The starting design was an antibody Fv that sat across helices, strands and loops of a HigB family toxin, from a type II toxin-antitoxin system of Hymenobacter. All structures and binding outcomes here were predicted computationally, and none came from an experiment.

Target sequence: MVVLAKAAVKEAAIRYPSCAKALNEWYDVTRAANWKDFLAVKQTYRNTDYVAPDRLVFDVCGNRLRVITLVHFSTRTLYILFIGTHADYDKLDVSAL

Starting design: VH: EVKLVESEGGLVQPGSSMKFSCTASGFKFSYSNMAWVRQVPGKGLEWVANIYGIDGYADYLDSLKSRFIISRDNAKNILYLQMSSLKSEDTATYYCARREAFRGFDYWGQGTTLTVSS VL: DIVMTQSQKFMSTSVGDRVSVTCKASQNIYTELAWYQQKPGQSPKALIYSADRRFSGVPDRFTGSGSGTDFTLTINNVQSEDLAYFCQQYQGLPYTFGGGTKLEIK

Modelled complex:
Amino acid sequence: MVVLAKAAVKEAAIRYPSCAKALNEWYDVTRAANWKDFLAVKQTYRNTDYVAPDRLVFDVCGNRLRVITLVHFSTRTLYILFIGTHADYDKLDVSAL
Amino acid sequence: EVKLVESEGGLVQPGSSMKFSCTASGFKFSYSNMAWVRQVPGKGLEWVANIYGIDGYADYLDSLKSRFIISRDNAKNILYLQMSSLKSEDTATYYCARREAFRGFDYWGQGTTLTVSS
Amino acid sequence: DIVMTQSQKFMSTSVGDRVSVTCKASQNIYTELAWYQQKPGQSPKALIYSADRRFSGVPDRFTGSGSGTDFTLTINNVQSEDLAYFCQQYQGLPYTFGGGTKLEIK
């Protein structure tokens, strides 16, 4: 997948240093993946969830972090919208990101 | 106003099949995550299955996935539960529910009762 | 599977009272907990998500608290109806519910 932007992962790894390895792994696995549909995502990350119309919500670092992306399966592209704790996630209107 | 209306329930014999439908209105059904949850008499609530608003992917309670199929018709705004090889322990009230990602079930139908008895 | 335990199946109370319903998870679920209300002969109604956040249209007399494994629903100004309260975790599949707590109104 094309994952935009790596800078967001690098900044999150600095903010959450105990999760830096997990965040970098998520980025590397996702960038190497060729997800054609949501089934393919769930085969890689079973706990991934969906918010209408086109958001994916990933559980990273043993459920400590949420990564929210836009997804365009036709172009194999993800846009990182948010990386934060699940407590911070709970305050969001994810569909408005 | 979000509205979920399950089809009429029934009394069936063990080994029978049954299909419930849930008609949805008041929201964009085709992009919504939907679920079935059942309430067994004298027990609590039990999650049965999810279907996602994207690609129609489904998750199942492991003990039910060989016999139960969740599906949807987005053109008609209908959620389905196909149940086969029914057992007495499948006797319950079945609820159609809407699910928000990592936020539980925000809207529930009125429920429909399945009785499996010889 | 994450087991959700509501140790009090019944609680006696009176109209206008303040009551606390407890729920315990068998493992850390962070704040991934919802509370539901069920009236006799009716379907569940959503009250709380994320342990402490009210769903739209839920009165502020319902407050949720807790994190990790120990959670509380506090109900102020209890109404005159027989009501049951259920907790539910959504941290992981399968989603699981507590056995419920029924308020017995005097």
């Amino acid at each position: 997948m094309v994952v935009l932007a790596k800078a967001a992962v690098k900044e999150a790894a600095i903010r959450y240093p105990s999760c830096a390895k997990a965040l970098n792994e998520w980025y590397d696995v996702t960038r190497a993946a060729n997800w054609k549909d949501f089934l393919a995502v769930k085969q890689t990350y079973r706990n991934t969830d969906y918010v209408a119309p086109d958001r994916l919500v990933f559980d990273v670092c043993g459920n400590r972090l949420r990564v929210i992306t836009l997804v365009h399966f036709s172009t194999r592209t993800l846009y990182i919208l948010f990386i934060g704790t699940h407590a911070d996630y709970d305050k969001l209107d994810v569909s408005a990101l | 106003e979000v509205k979920l209306v399950e089809s009429e329930g029934g009394l069936v014999q063990p080994g029978s099949s049954m299909k419930f439908s849930c008609t949805a209105s008041g929201f964009k059904f085709s992009y919504s995550n939907m679920a079935w949850v059942r309430q067994v008499p004298g027990k609590g609530l039990e999650w049965v299955a999810n279907i996602y608003g994207i690609d129609g992917y489904a998750d199942y309670l492991d003990s039910l996935k060989s016999r139960f199929i969740i599906s949807r018709d987005n053109a008609k705004n209908i959620l389905y539960l196909q149940m086969s090889s029914l057992k007495s322990e499948d006797t319950a009230t079945y609820y159609c529910a809407r699910r928000e990602a990592f936020r539980g079930f925000d809207y529930w139908g009125q429920g429909t009762t399945l009785t499996v008895s010889s | 599977d994450i087991v959700m335990t509501q140790s009090q199946k019944f609680m006696s109370t009176s109209v206008g009272d303040r009551v606390s319903v407890t729920c315990k998870a068998s493992q850390n679920i962070y704040t991934e907990l919802a509370w539901y209300q069920q009236k006799p002969g009716q379907s569940p109604k959503a009250l709380i998500y994320s342990a402490d956040r009210r769903f739209s249209g839920v009165p502020d007399r319902f407050t949720g608290s807790g994190s990790g494994t120990d959670f509380t629903l506090t109900i102020n100004n209890v109404q005159s109806e027989d009501l049951a309260y259920f907790c539910q975790q959504y941290q992981g599949l399968p989603y699981t519910f507590g056995g419920g707590t029924k308020l017995e109104i005097k």

Residues were numbered sequentially along each chain, not by an antibody scheme. In CDR-H2, VH Y52, I54, D55 and Y57 gathered around target F38, while VH D59 formed a salt bridge with target K42. In CDR-H3, VH R99 paired with target D49, and VH F102 lay against target D49, V57, R66 and Y89. VL E32 engaged target R66 and H86, and VL S50 and R53 rested on target D90.

## VH Y31F

The predicted binding outcome for VH Y31F, compared with the starting design, was a wash. Both rings rested on target A52 from CDR-H1, suggesting that the tyrosine hydroxyl contributed little. The mutation was not kept.

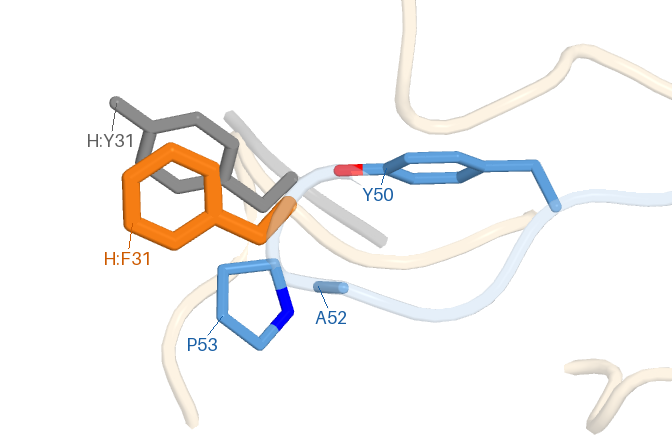
VH Y31F, with the old side chain in gray, the new one in orange, and target Y50, A52 and P53 in blue. Only one of the repeated predictions is pictured each time, with dashes for its possible hydrogen bonds; the description keeps to bonds found in a majority of the models.

## VH N33M

The VH N33M variant showed greatly reduced predicted binding. The CDR-H1 asparagine had hydrogen-bonded to the backbone of target Y50, and the variant could not be placed reliably. Methionine is longer and lacks the amide, so it probably could not fill that polar role.

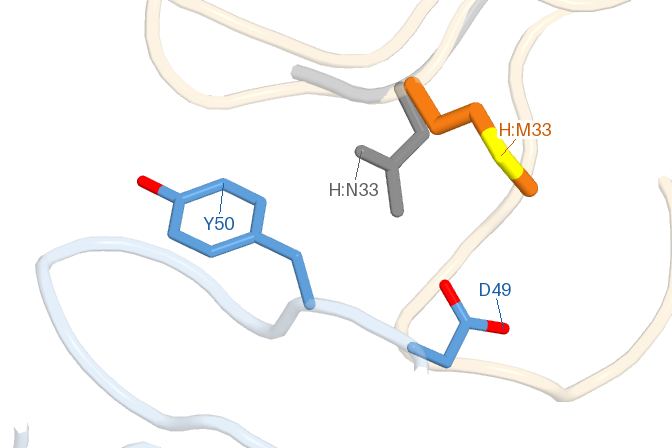
VH N33M, laid onto the earlier design's pose, beside target D49 and Y50.

## VL E32D

With VL E32D, binding was expected to be better, and this variant became the best design so far. The shorter CDR-L1 acid kept the salt bridge to target R66 and the hydrogen bond to target H86, while VL Y30 gained contact with target R64. A close approach to the like-charged target D90 disappeared, but it recurred in later models, so reduced repulsion was an uncertain explanation.

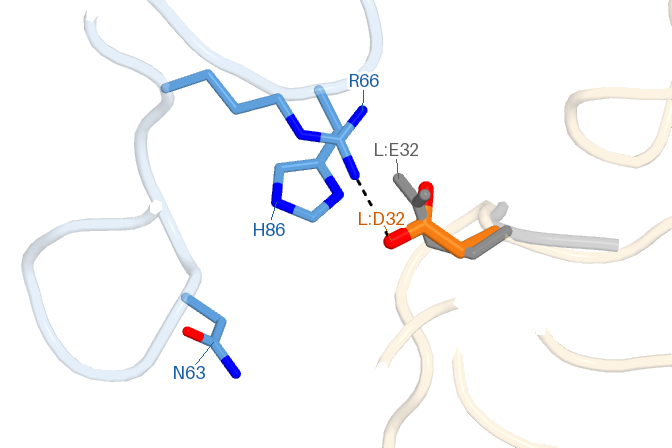
VL E32D beside target N63, R66 and H86.

## VH F102K

Against the best design so far, VH F102K was a computed draw and was not adopted. Phenylalanine had touched target D49, V57, D59, R66 and Y89. Lysine reached the same residues, forming a salt bridge with target D59 and adding hydrogen bonds to target N47 and D49. Its long aliphatic stem may have stood in for the ring, although contacts also shifted elsewhere.

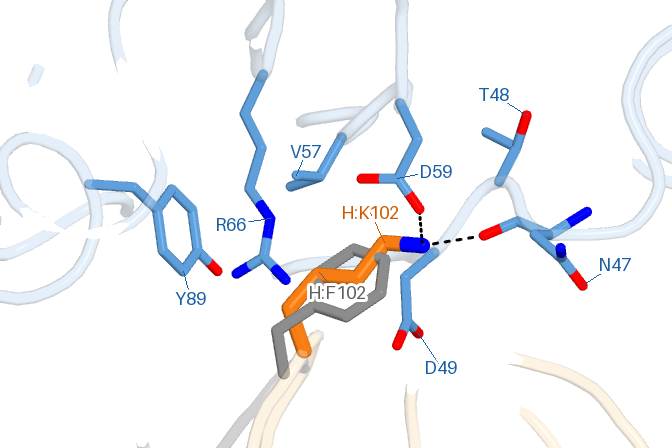
VH F102K among target N47, D49, V57, D59, R66 and Y89.

## VH F102G

The VH F102G variant showed far weaker modelled binding. No dependable pose emerged. Glycine removed the side chain that had covered target V57, Y89 and their neighbours, and it may also have loosened CDR-H3.

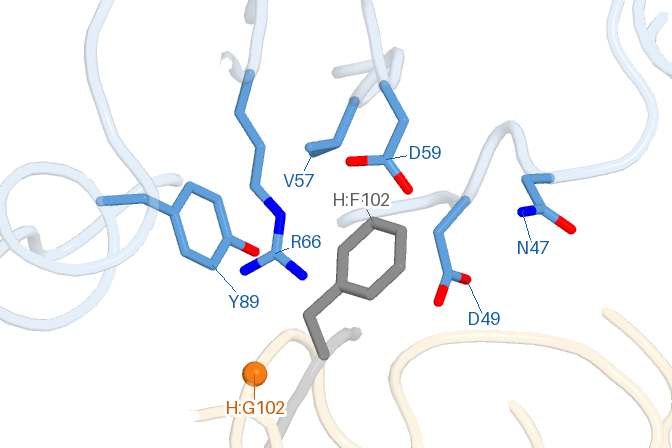
VH F102G, superposed on the earlier design's pose, near target D49, V57, R66 and Y89.

## VH A101N

With VH A101N, binding was predicted to be much poorer. Alanine had fitted against target D49 while its backbone hydrogen-bonded to target Y89. The variant's placement was uncertain, but a larger polar side chain plausibly crowded this part of CDR-H3.

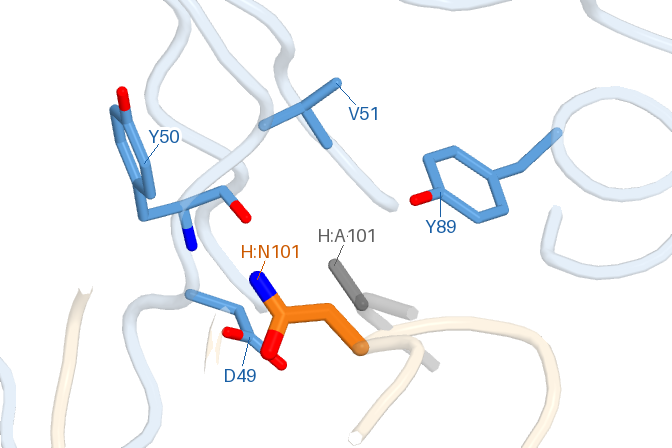
VH A101N, laid onto the earlier design's pose, with target D49, Y50, V51 and Y89.

## VH F102T

The computed outcome for VH F102T was a large loss relative to the best design so far. The complex could not be modelled with confidence. Short, β-branched threonine presumably could not span the surface that phenylalanine had covered, including target V57, R66 and Y89.

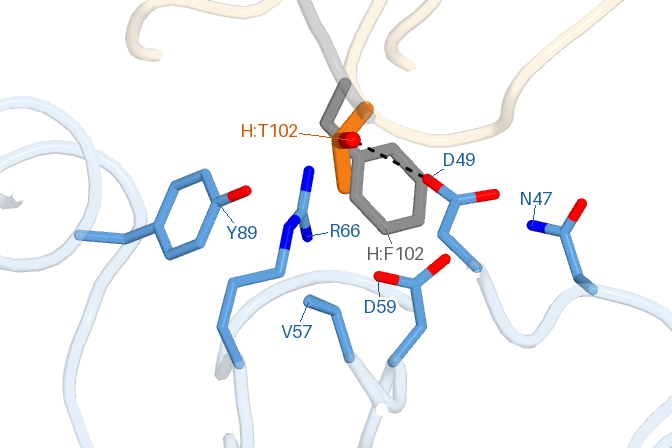
VH F102T near target D49, V57, D59, R66 and Y89.

## VL S50D

The VL S50D variant showed sharply reduced predicted binding. The CDR-L2 serine had hydrogen-bonded to target D90. Aspartate stayed against that residue but lost the bond, leaving neighbouring carboxylates that probably repelled each other.

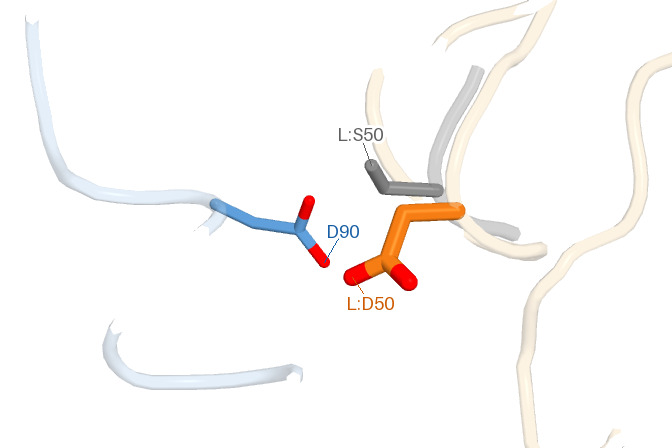
VL S50D beside target D90.

## VH F102L

With VH F102L, binding was expected to be poorer. Leucine still touched target D49, V57 and Y89, and its backbone bonded to D49, but it fell short of target D59 and R66. Packing also lapsed between VH A101 and target D49, and between VL R53 and target D90. Since lysine was tolerated while glycine and threonine fared much worse, reach seemed to matter more here than hydrophobicity alone.

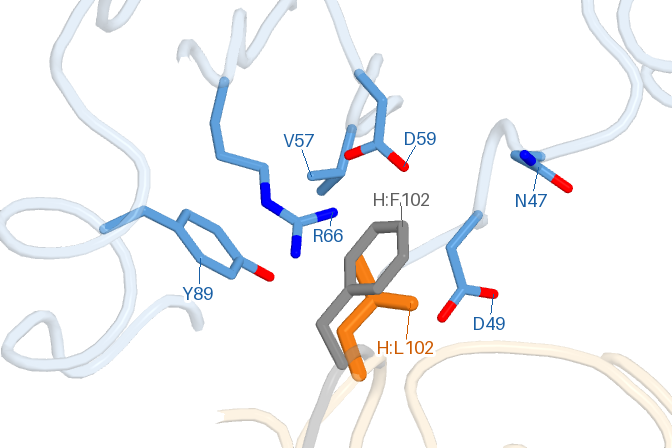
VH F102L among target D49, V57, D59, R66 and Y89.

## VH R103H

For VH R103H, the predicted outcome was a heavy loss against the best design so far. Arginine had hydrogen-bonded to the backbone of target Y89, D90 and L92, and the variant yielded no trustworthy pose. Histidine probably lacked the length and the spread of donors to replace it.

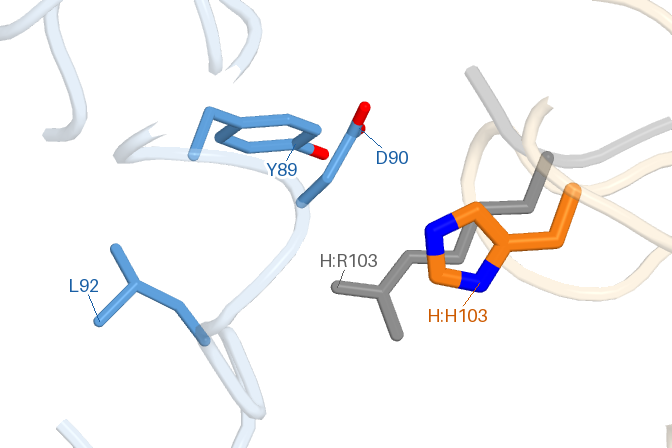
VH R103H with target Y89, D90 and L92.

## VH Y31D

The VH Y31D variant showed improved predicted binding and was carried forward alongside VL E32D. Aspartate touched target A52 as tyrosine and phenylalanine had, so a ring appeared unnecessary. Elsewhere, VL Q91 gained a hydrogen bond to target N63. The local contacts did not explain the improvement.

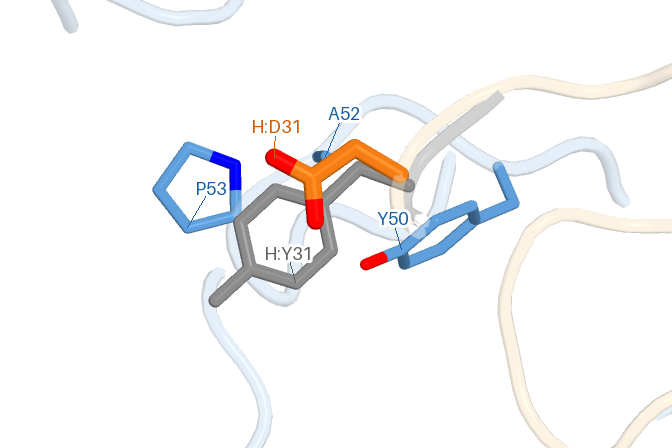
VH Y31D beside target Y50, A52 and P53.

## VH Y52Q

With VH Y52Q, binding was expected to be far poorer. Tyrosine had lain against target F38, K42 and D49 and hydrogen-bonded to K42. Glutamine retained target F38 and bonded to D49, but lost K42 altogether. The broad ring and its hydroxyl apparently suited this mixed surface better than a flexible amide.

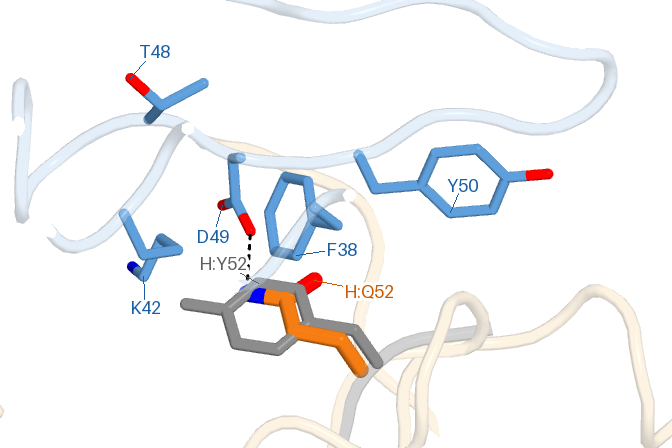
VH Y52Q with target F38, K42 and D49.

## VH D59L

The modelled outcome for VH D59L was a large loss compared with the best design so far. The salt bridge to target K42 vanished and the antibody adopted a different pose, in which leucine only grazed target E11 and I14. The charge pair may therefore have helped to orient the Fv.

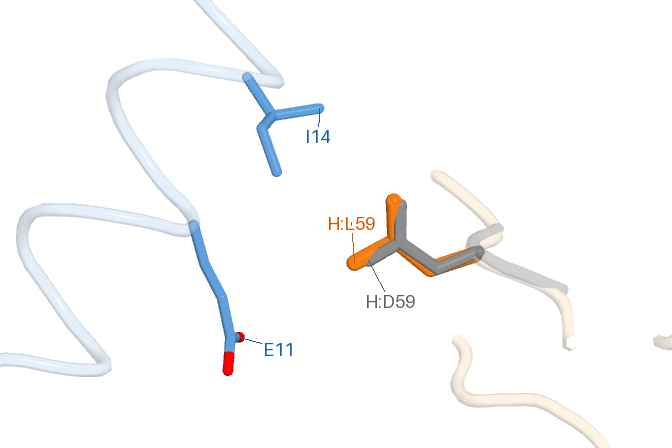
VH D59L near target E11 and I14, with the earlier binder laid onto the variant's pose.

## VH Y57S

The VH Y57S variant showed essentially unchanged predicted binding and was not retained. Tyrosine had leaned on target F38, L39 and K42, whereas serine merely brushed F38 and L39. A new hydrogen bond from VH D55 to the backbone of target L39 may have offset the lost packing.

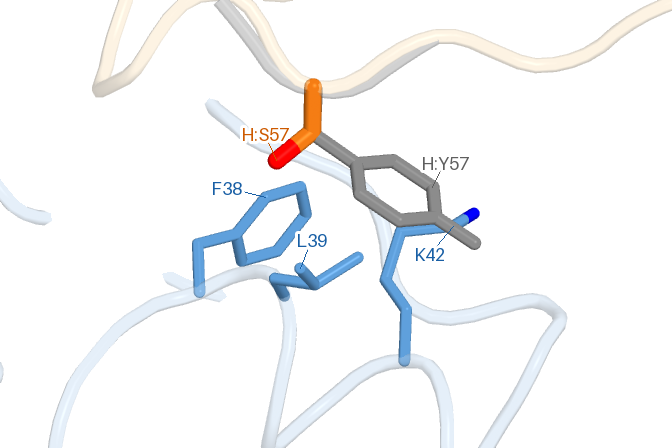
VH Y57S beside target F38, L39 and K42.

## VL D32K

With VL D32K, binding was predicted to be much weaker. Aspartate had paired with target R66 and bonded to H86. Lysine instead formed a salt bridge with target D59 and a hydrogen bond to N63, but brought positive charge close to R66. Packing of VH Y52 on target K42 was also lost. The new contacts apparently could not compensate for reversing the charge.

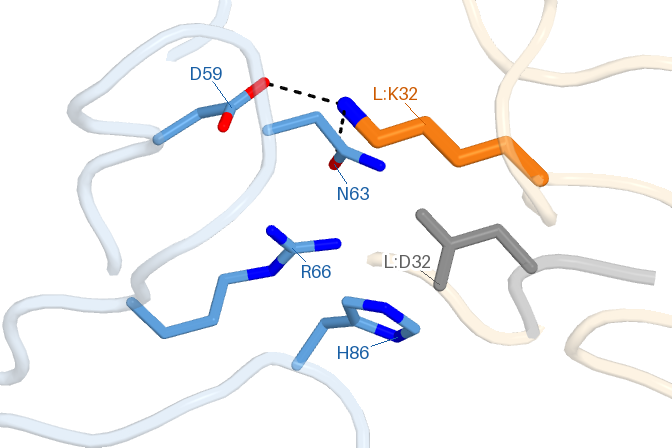
VL D32K among target D59, N63, R66 and H86.

## VL S50D revisited

The computed outcome for VL S50D, now made in the design carrying VH Y31D, was a loss. Aspartate again exchanged serine's hydrogen bond to target D90 for a like-charge approach, and VL T31 also lost its bond to that residue. The penalty was less severe than before, for reasons the contacts left unclear.

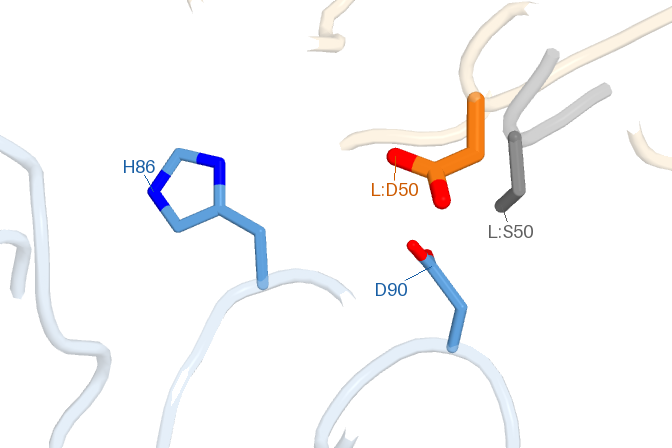
VL S50D with target H86 and D90.

## VH A101G

The VH A101G variant showed comparable predicted binding and was not kept. Glycine gave up the contact with target D49 but preserved the backbone hydrogen bond to target Y89. Together with the asparagine result, this suggested that the position needed smallness more than the methyl group itself.

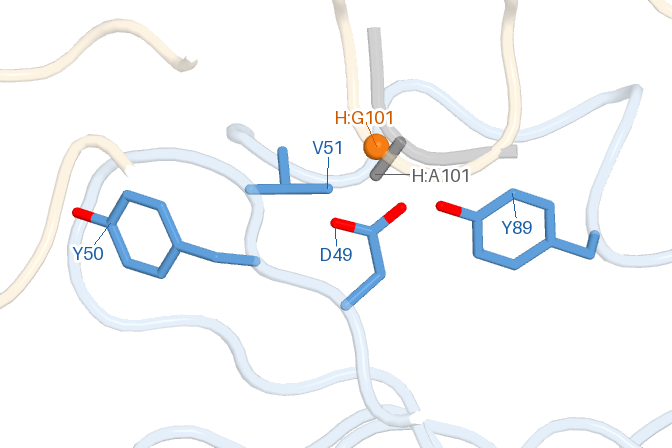
VH A101G beside target D49, Y50, V51 and Y89.

## The resulting design

The best design overall was VH Y31D/VL E32D. Its predicted binding was far better than that of the starting design, and its interface was modelled with confidence.

Final design: VH: EVKLVESEGGLVQPGSSMKFSCTASGFKFSDSNMAWVRQVPGKGLEWVANIYGIDGYADYLDSLKSRFIISRDNAKNILYLQMSSLKSEDTATYYCARREAFRGFDYWGQGTTLTVSS VL: DIVMTQSQKFMSTSVGDRVSVTCKASQNIYTDLAWYQQKPGQSPKALIYSADRRFSGVPDRFTGSGSGTDFTLTINNVQSEDLAYFCQQYQGLPYTFGGGTKLEIK

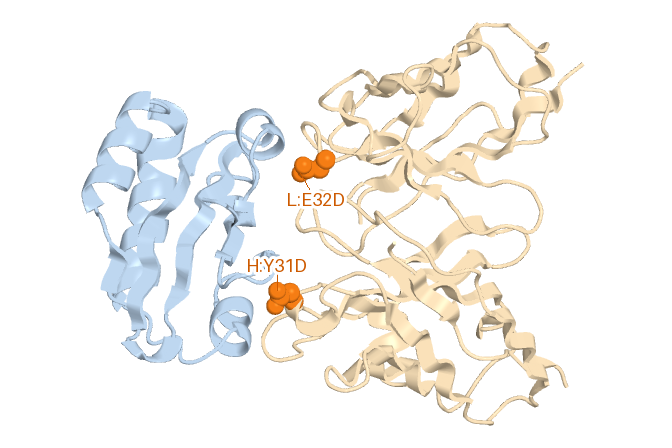
The whole final complex, with the target in pale blue, the binder in pale orange, and the side chains of VH D31 and VL D32 as orange spheres.

The predictions favored a CDR-H3 with a small residue at VH 101, a far-reaching phenylalanine or lysine at VH 102, and arginine at VH 103 to bond with the target backbone around Y89. They also favored VH N33 against the backbone of target Y50, and VH Y52 and D59 together on target K42. On VL, a short acid at position 32 suited target R66 and H86, and a neutral hydroxyl at position 50 suited target D90. Aspartate was preferred to an aromatic ring at VH 31, and the ring at VH 57 appeared dispensable. The changes to avoid were shortening VH 102 or 103, enlarging VH 101, removing the ring at VH 52, making VH 33 or 59 hydrophobic, and introducing a like charge directly opposite target R66 or D90.